# Substitutions in a minibinder directed against TsaE

The target is the tRNA threonylcarbamoyladenosine biosynthesis protein TsaE from Bacteroidota, or possibly one domain of it.

Target sequence: MKIIPIASLRDIDQAAESFLEAMGEARVIAFSGEMGAGKTTFIQAICRKMGVTAEVNSPTFSLVNQYFTPEGHSIFHFDLYRIEDPAELFDMGYEEYFFSGEYCFIEWPEKASHLIPDEALRVEIVVAENESREIQFQPTVSTKN

The site is largely helical, with hydrophobic side chains bordered by acidic ones. A 74-residue minibinder meets it mainly through β-strands.

Starting binder sequence: MVKRVKVEVQGKNLRLVFRREGDEILFTAVLDKAMVTIRIDKDGVVEINPSDPSVVDDDFIRELIERVKEVVAQ

Co-folded model of the target and the binder:
């Protein structure tokens, strides 16, 4: 179990940098947390540290937005909050994203839990009693597939 | 390799995403707003995990296993 604390918003860029180092070779990242926990805000910080210059917003009218790093890698940013049937994600061809080798950052993964690959890095954003956040995850280095 | 296949189980057409992961084979499907994963390990042991057990019964599961084994044999 790794825990990255975020005491306030001014710490978020350092937390994103620490997360990028800790995630290693992981590419599909499933972000869980209550509404307002800061999933989109943390994804924005991660994308900034990866060099994305485009505006990063949670996809409101579609299930996925795409960004590019300066190195030419794609980042697919999913928000599953509004799906009512996992067939919506299934029918769009989710496997072409999740198994592409590109980055996939997924908000509300529990809406389509069985479609999320077993090897995905599962991250919980926890709100503490003082309004600070913790980024909690198990690094995949010791995971066997 | 990741690909889509179709099978028929109890008169229903079921679309599956098939993938090979190491020595294991995984199928994923959506049925009646539920999700189903099927894992076949290197010894041929099959594990089926529905997100909602109420959408599958023993006869459905038995037929589904037969259909996915046919896909693997192709």
């Amino acid at each position: 179990m790794k825990i990255i604390p975020i005491a306030s918003l001014r710490d978020i860029d350092q937390a994103a940098e620490s997360f990028l180092e800790a995630m290693g070779e992981a590419r599909v990242i499933a972000f869980s947390g209550e509404m307002g926990a800061g999933k989109t805000t943390f994804i924005q910080a991660i994308c900034r540290k990866m060099g994305v210059t485009a505006e990063v917003n949670s996809p409101t009218f579609s299930l996925v937005n795409q960004y590019f790093t300066p190195e030419g890698h794609s980042i697919f940013h999913f928000d599953l909050y509004r799906i009512e049937d996992p067939a919506e994600l299934f029918d769009m061809g989710y496997e072409e994203y999740f198994f592409s080798g590109e980055y996939c950052f997924i908000e509300w993964p529990e809406k389509a839990s069985h479609l999320i690959p077993d090897e995905a890095l599962r991250v919980e954003i926890v709100v503490a009693e003082n309004e600070s956040r913790e980024i909690q995850f198990q690094p995949t280095v010791s995971t066997k597939n | 390799m990741v690909k889509r296949v179709k099978v028929e189980v109890q008169g229903k057409n079921l679309r599956l995403v098939f993938r090979r992961e190491g020595d294991e084979i995984l199928f994923t499907a959506v049925l009646d707003k539920a999700m189903v994963t099927i894992r076949i390990d290197k010894d041929g042991v099959v594990e089926i995990n529905p997100s909602d057990p109420s959408v599958v019964d023993d006869d459905f599961i038995r037929e589904l296993i037969e259909r996915v084994k046919e896909v693997v044999a192709q």

On the target, Pro86, Phe90, Tyr94, Phe99 and Leu115 supply nonpolar surface, His114 offers a polar ring, and Asp85, Glu95, Asp118 and Glu119 contribute negative charge. All complexes are computed models, and the binding outcomes drawn from them are predictions, not measurements. Each trial modifies the best design so far, called the parent.

## Trial 1. V2Y and K33E

The pair V2Y and K33E appears strongly detrimental to predicted binding. Binder Tyr2 keeps the valine's contacts with target Glu95 and Phe99 and adds a hydrogen bond to Glu96. However, binder Glu33 places a negative charge beside target Asp85, and binder Val30 loses contact with target Pro86. Repulsion may outweigh the new bond, although the substitutions are not tested separately.

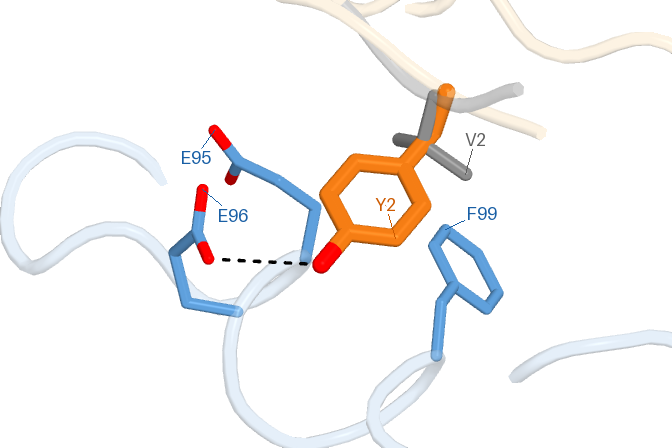
V2Y, with the old side chain in gray, the new one in orange and target Glu95, Glu96 and Phe99 in blue. The close-ups each come from a single predicted structure, whose polar contacts are dashed; the discussion ignores those that don't recur across predictions.

## Trial 2. V30K and M35F

It seems that V30K and M35F, when placed in the parent, are highly unfavorable to modeled binding. Binder Val30 lies against target Pro86, Ala87 and Phe90; lysine retains only Phe90 and forms a salt bridge with Asp91. Binder Phe35 exchanges target Ala112 for Phe90, while binder Lys33 and Thr37 lose their contacts. The new ion pair probably cannot make up for the disturbed packing.

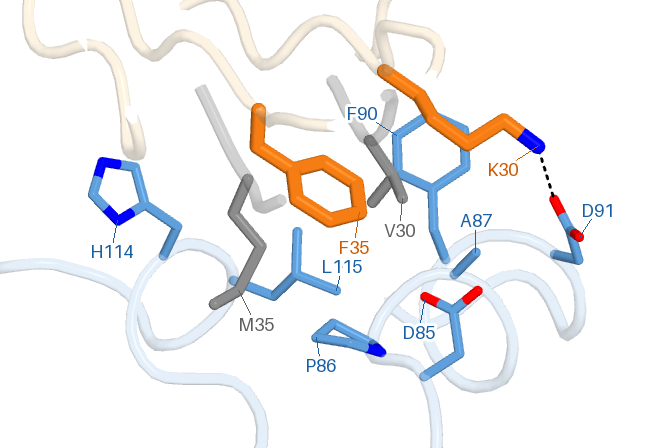
V30K and M35F with target residues including Pro86, Ala87, Phe90 and Asp91.

## Trial 3. R15K and M35F

What R15K and M35F produce is much weaker predicted binding. Binder Lys15 preserves the arginine's contact with target Phe90 and its salt bridge to Asp91. Binder Phe35, like methionine, touches target Pro86, Ala112, His114 and Leu115. The backbone hydrogen bond between binder Asn49 and target His114 disappears, perhaps because the rigid ring fits less well than flexible methionine.

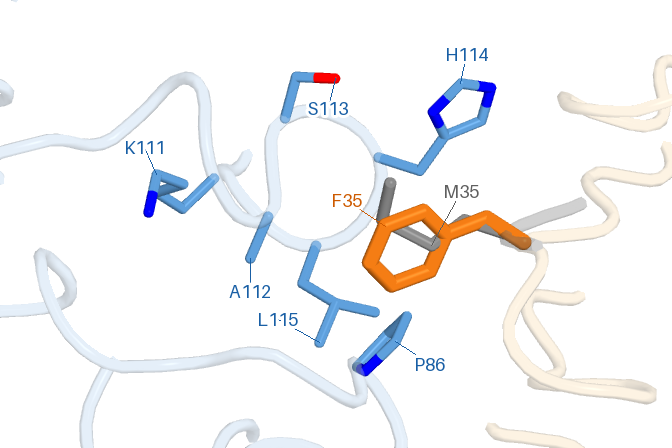
M35F with target Pro86 and the segment from Lys111 to Leu115.

## Trial 4. V30Y and T37V

With V30Y and T37V, the modeled interaction is severely undermined. In the parent, binder Val30 rests on target Pro86, Ala87 and Phe90, and binder Thr37 on target His114. The variant cannot be placed reliably, so its contacts are unknown. Tyrosine may be too large for the valine's space, though removal of the threonine hydroxyl could also matter.

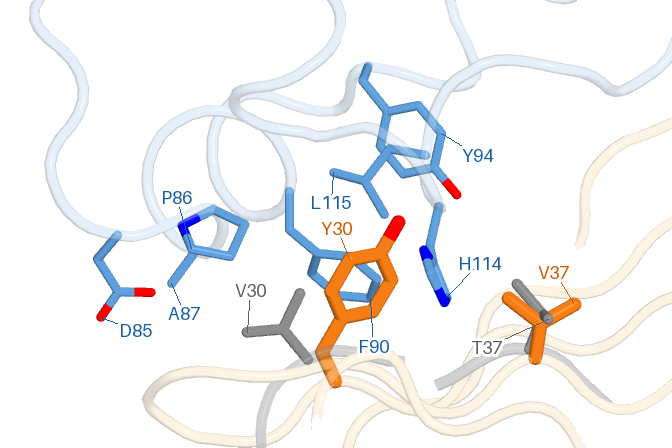
V30Y and T37V laid onto the parent's pose, with target Pro86, Ala87, Phe90 and His114.

## Trial 5. R4S and K33T

The predicted affinity of the R4S, K33T variant sinks far below the parent's. Binder Arg4 forms a salt bridge with target Glu95 and a hydrogen bond to the Phe90 backbone, while binder Lys33 touches target Asp85. No dependable complex emerges for the variant. Short, neutral side chains presumably lack the reach and charge that suit this acidic surface.

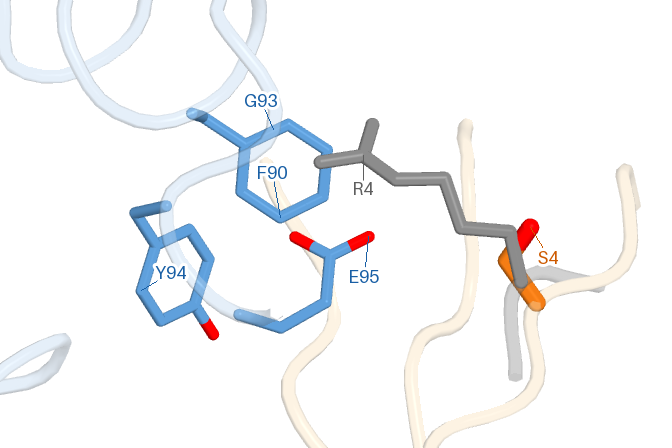
R4S superimposed on the parent's pose, with target Phe90, Gly93, Tyr94 and Glu95.

## Trial 6. R15K and V17I

With R15K and V17I on the binder, computed affinity decreases relative to the parent. Binder Ile17 contacts target Phe90, Tyr94 and Glu95, as valine does, and binder Val30 gains contact with target Leu115. Binder Lys15 stays against target Phe90 but lacks the salt bridge to Asp91. Either that loss or the extra bulk of isoleucine could contribute. The starting design remains the parent.

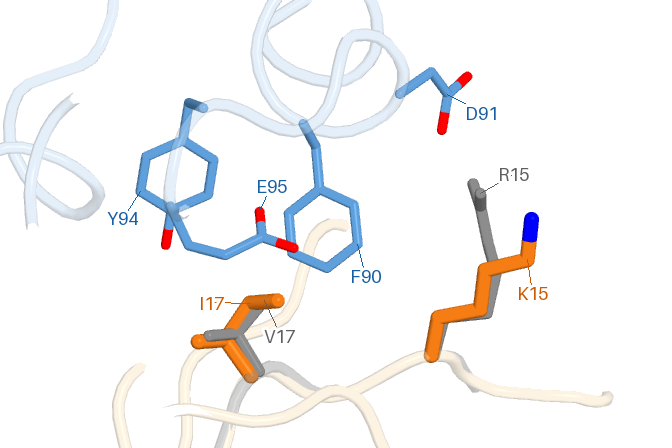
R15K and V17I with target Phe90, Asp91, Tyr94 and Glu95.

## Trial 7. R15K and N49D

The combination of R15K and N49D appears beneficial to predicted binding. Binder Lys15 gives up the salt bridge to target Asp91 and only grazes Phe90. Binder Asp49 keeps the backbone hydrogen bond to target His114 and adds a further hydrogen bond to that residue. A carboxylate is a good partner for histidine, which plausibly explains the gain, although N49D is not tested alone. Both substitutions are carried forward.

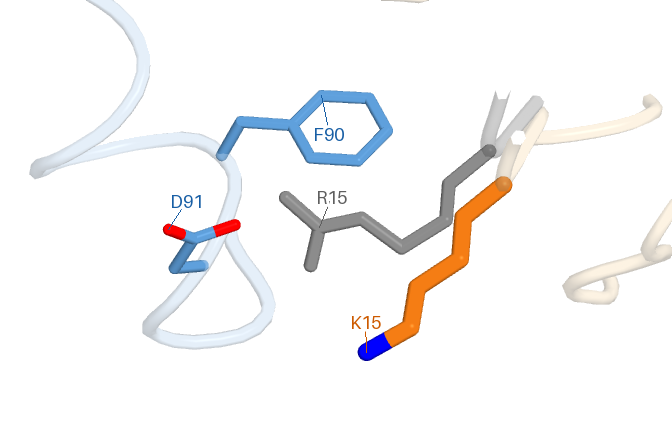
R15K with target Phe90 and Asp91.

## Trial 8. V30Y and M35F

Placed in the new parent, V30Y and M35F seem highly unfavorable to modeled binding. Binder Val30 and Met35 share the nonpolar surface around target Pro86, and with aromatic rings at both positions the binder has no trustworthy placement. Crowding is a reasonable inference, consistent with the earlier trials containing either substitution.

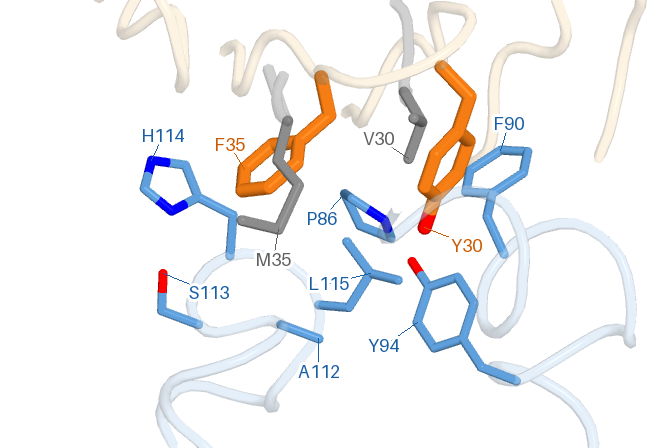
V30Y and M35F overlaid on the parent's pose, with target Pro86, Phe90, His114 and Leu115.

## Trial 9. R4M and A29W

What R4M and A29W produce is far weaker computed binding. The variant's position on the target is uncertain. Methionine retains much of binder Arg4's length but cannot reproduce its polar bonds to target Glu95 and the Phe90 backbone. Binder Ala29 only brushes target Phe90, and any added cost of tryptophan there is unresolved.

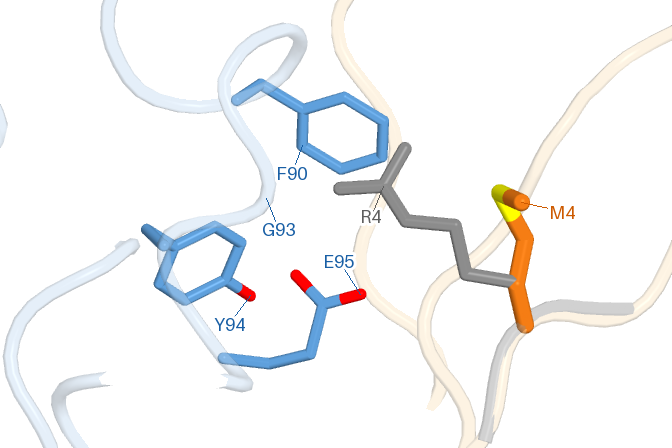
R4M laid onto the parent's pose, with target Phe90, Gly93, Tyr94 and Glu95.

## Trial 10. A29K and R39E

Due to A29K and R39E, the predicted interaction is greatly undermined. In this parent, binder Arg39 forms a salt bridge with target Asp118, so glutamate would be expected to turn attraction into repulsion. Lysine adds a charge at binder position 29, where alanine hardly reaches target Phe90. Without a reliable model of the variant, neither effect can be confirmed.

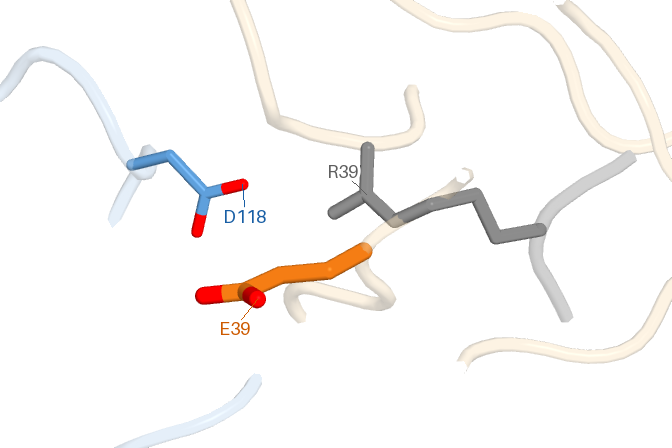
R39E superimposed on the parent's pose, with target Asp118.

## Trial 11. A29L and L31Y

The affinity of the A29L, L31Y variant is predicted to rise above the parent's. Binder Leu29, like alanine, makes only marginal contact with target Phe90, and neither leucine nor tyrosine at binder position 31 touches the target consistently. The contacts do not explain the gain; an effect on the binder's own packing is possible. Both substitutions are retained.

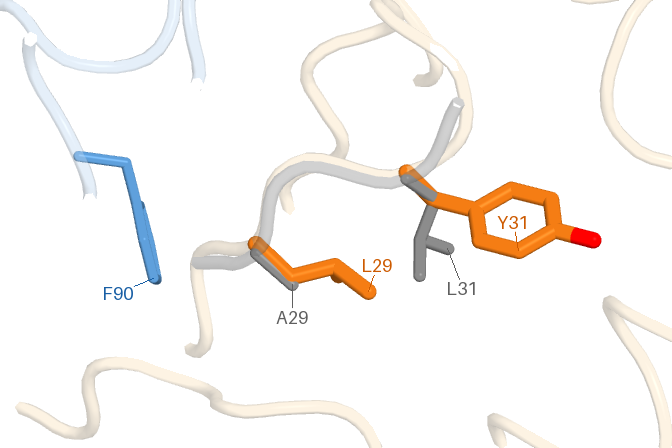
A29L and L31Y with target Phe90.

## Trial 12. E21R and T28V

With E21R and T28V on the binder, computed affinity increases relative to the parent. Binder Glu21 sits near the like charges of target Asp118 and Glu119. Arginine touches both and forms a salt bridge with Asp118, while binder Arg39 loses its own bridge to that residue. Binder Val28 settles against target Leu115, which threonine only skims. Relief of repulsion and better nonpolar packing may both help, and both substitutions join the parent.

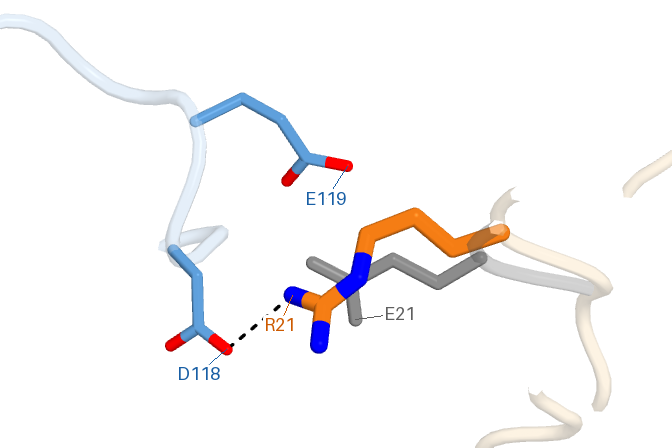
E21R with target Asp118 and Glu119.

## Trial 13. V28H and M35Y

Together, V28H and M35Y appear strongly detrimental to predicted binding. Binder His28 trades packing against target Leu115 for a hydrogen bond to the His114 backbone. Binder Tyr35 keeps the methionine's partners, but target His114 loses its contact with binder Thr37 and its added hydrogen bond to binder Asp49. Binder Lys33 also leaves target Asp85. The larger rings may displace their neighbors.

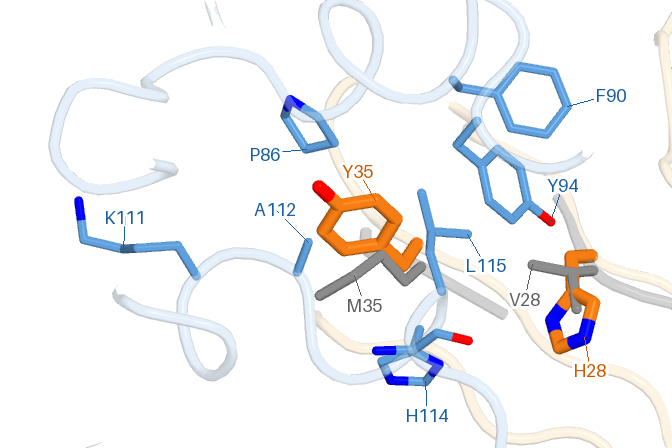
V28H and M35Y with target residues including Pro86, Ala112, His114 and Leu115.

## Trial 14. V17F and V28Y

It seems that V17F and V28Y, introduced into the parent, are very unfavorable to modeled binding. Binder Val17 normally fits against target Phe90, Tyr94 and Glu95, and binder Val28 against target Leu115. The variant adopts no well-supported binding mode. Because the target already presents large rings here, additional ones may prevent a close approach.

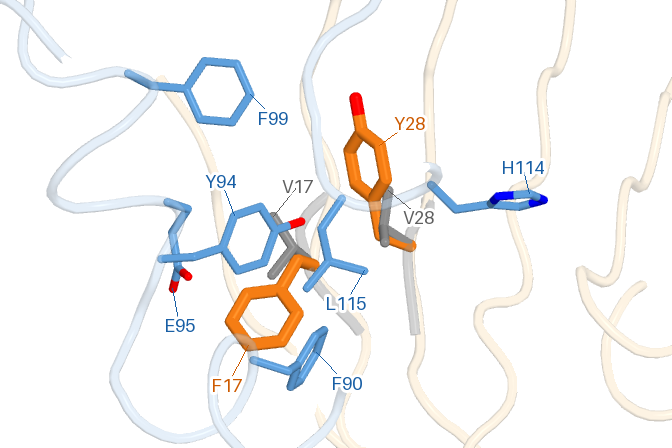
V17F and V28Y overlaid on the parent's pose, with target Phe90, Tyr94, Glu95 and Leu115.

## Trial 15. V17Y and V30W

What V17Y and V30W produce is much weaker predicted binding. Both binder valines touch target Phe90 in the parent, whereas the variant's geometry is too uncertain to assign contacts. Excess bulk is again a likely cause, in line with the other enlargements at these positions.

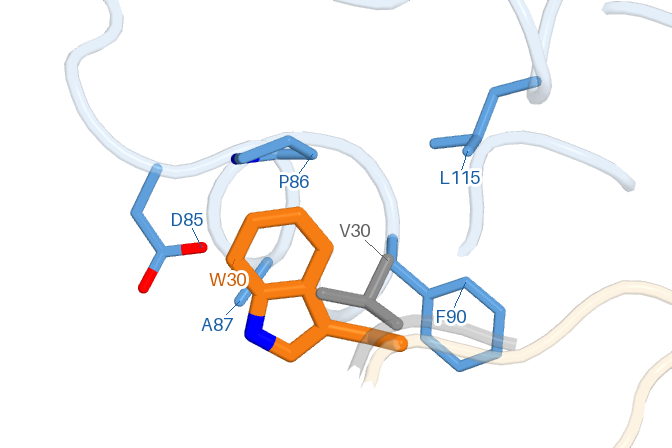
V30W laid onto the parent's pose, with target Asp85, Pro86, Ala87, Phe90 and Leu115.

## Trial 16. V28S and D49A

With V28S and D49A, the computed interaction is severely undermined. No reliable arrangement is found for the variant. Serine offers target Leu115 less nonpolar surface than binder Val28 does, and alanine cannot make binder Asp49's side-chain hydrogen bond to target His114. Either loss could account for the decline.

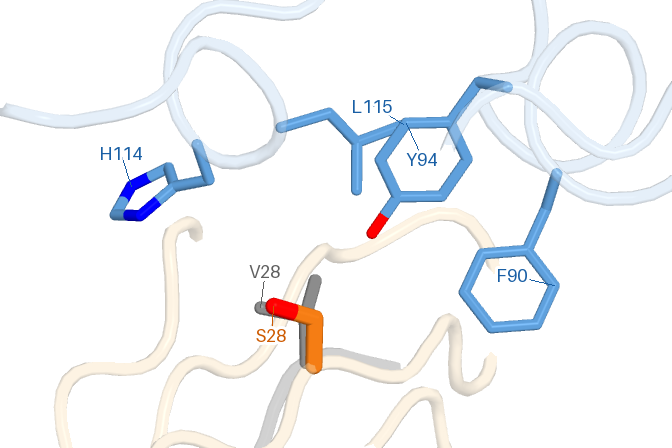
V28S with target Phe90, Tyr94, His114 and Leu115.

## Trial 17. R4W and R19T

The affinity of the R4W, R19T variant is expected to sink far below the parent's. Binder Arg4 and Arg19 form salt bridges with target Glu95 and Glu119 and lie against Phe90 and Phe99, respectively. The variant cannot be positioned with confidence, but neither new residue is charged, so lost electrostatic attraction is a plausible explanation.

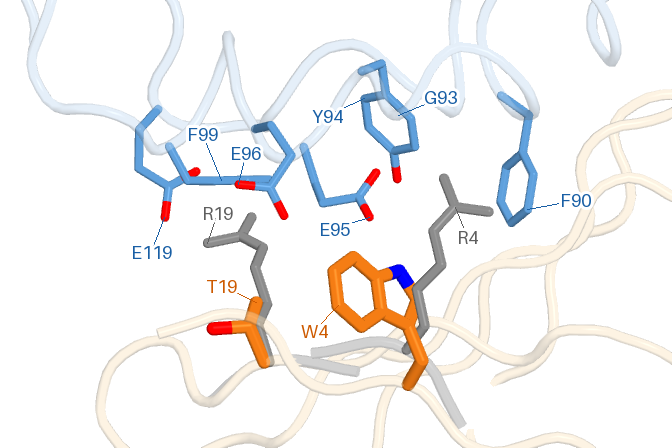
R4W and R19T superimposed on the parent's pose, with target Phe90, Glu95, Phe99 and Glu119.

## The resulting design and the target's preferences

The best design is the variant from trial 12, which carries R15K, E21R, T28V, A29L, L31Y and N49D. It is predicted to bind far better than the starting design, and its interface is modeled with confidence.

Final binder sequence: MVKRVKVEVQGKNLKLVFRRRGDEILFVLVYDKAMVTIRIDKDGVVEIDPSDPSVVDDDFIRELIERVKEVVAQ

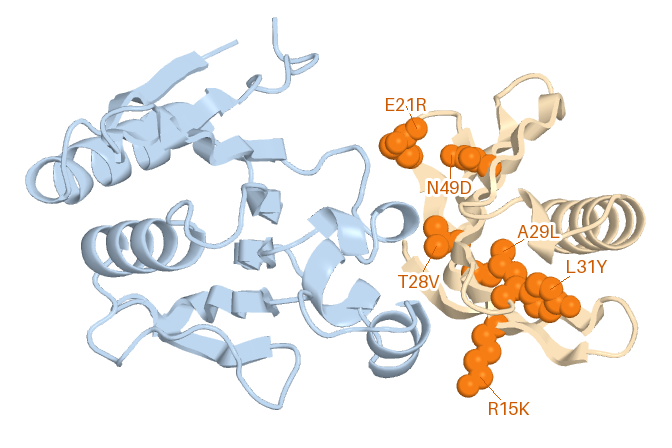
The final complex, with the target in pale blue, the binder in pale orange and side chains that differ from the start as orange spheres.

Because every substitution is tested in a pair, preferences at single positions are inferences. The predictions favor compact nonpolar side chains against the target's Pro86, Phe90, Tyr94 and Leu115: valine at binder positions 17, 28 and 30, accompanied by flexible methionine at 35. At target His114, they favor a hydrogen-bonding aspartate at binder position 49, with binder Thr37 and Ser51 packed alongside.

Along the acidic border, the predictions favor positive charge. Binder Arg4, Arg19 and Arg21 pair with target Glu95, Glu119 and Asp118, respectively, and binder Lys33 lies beside target Asp85, whereas the salt bridge to target Asp91 appears dispensable. The changes to avoid, according to these models, are aromatic rings at binder positions 17, 28, 30 and 35, polar replacements for the central valines, removal of the arginines at 4 and 19, and acidic side chains facing the target's carboxylates.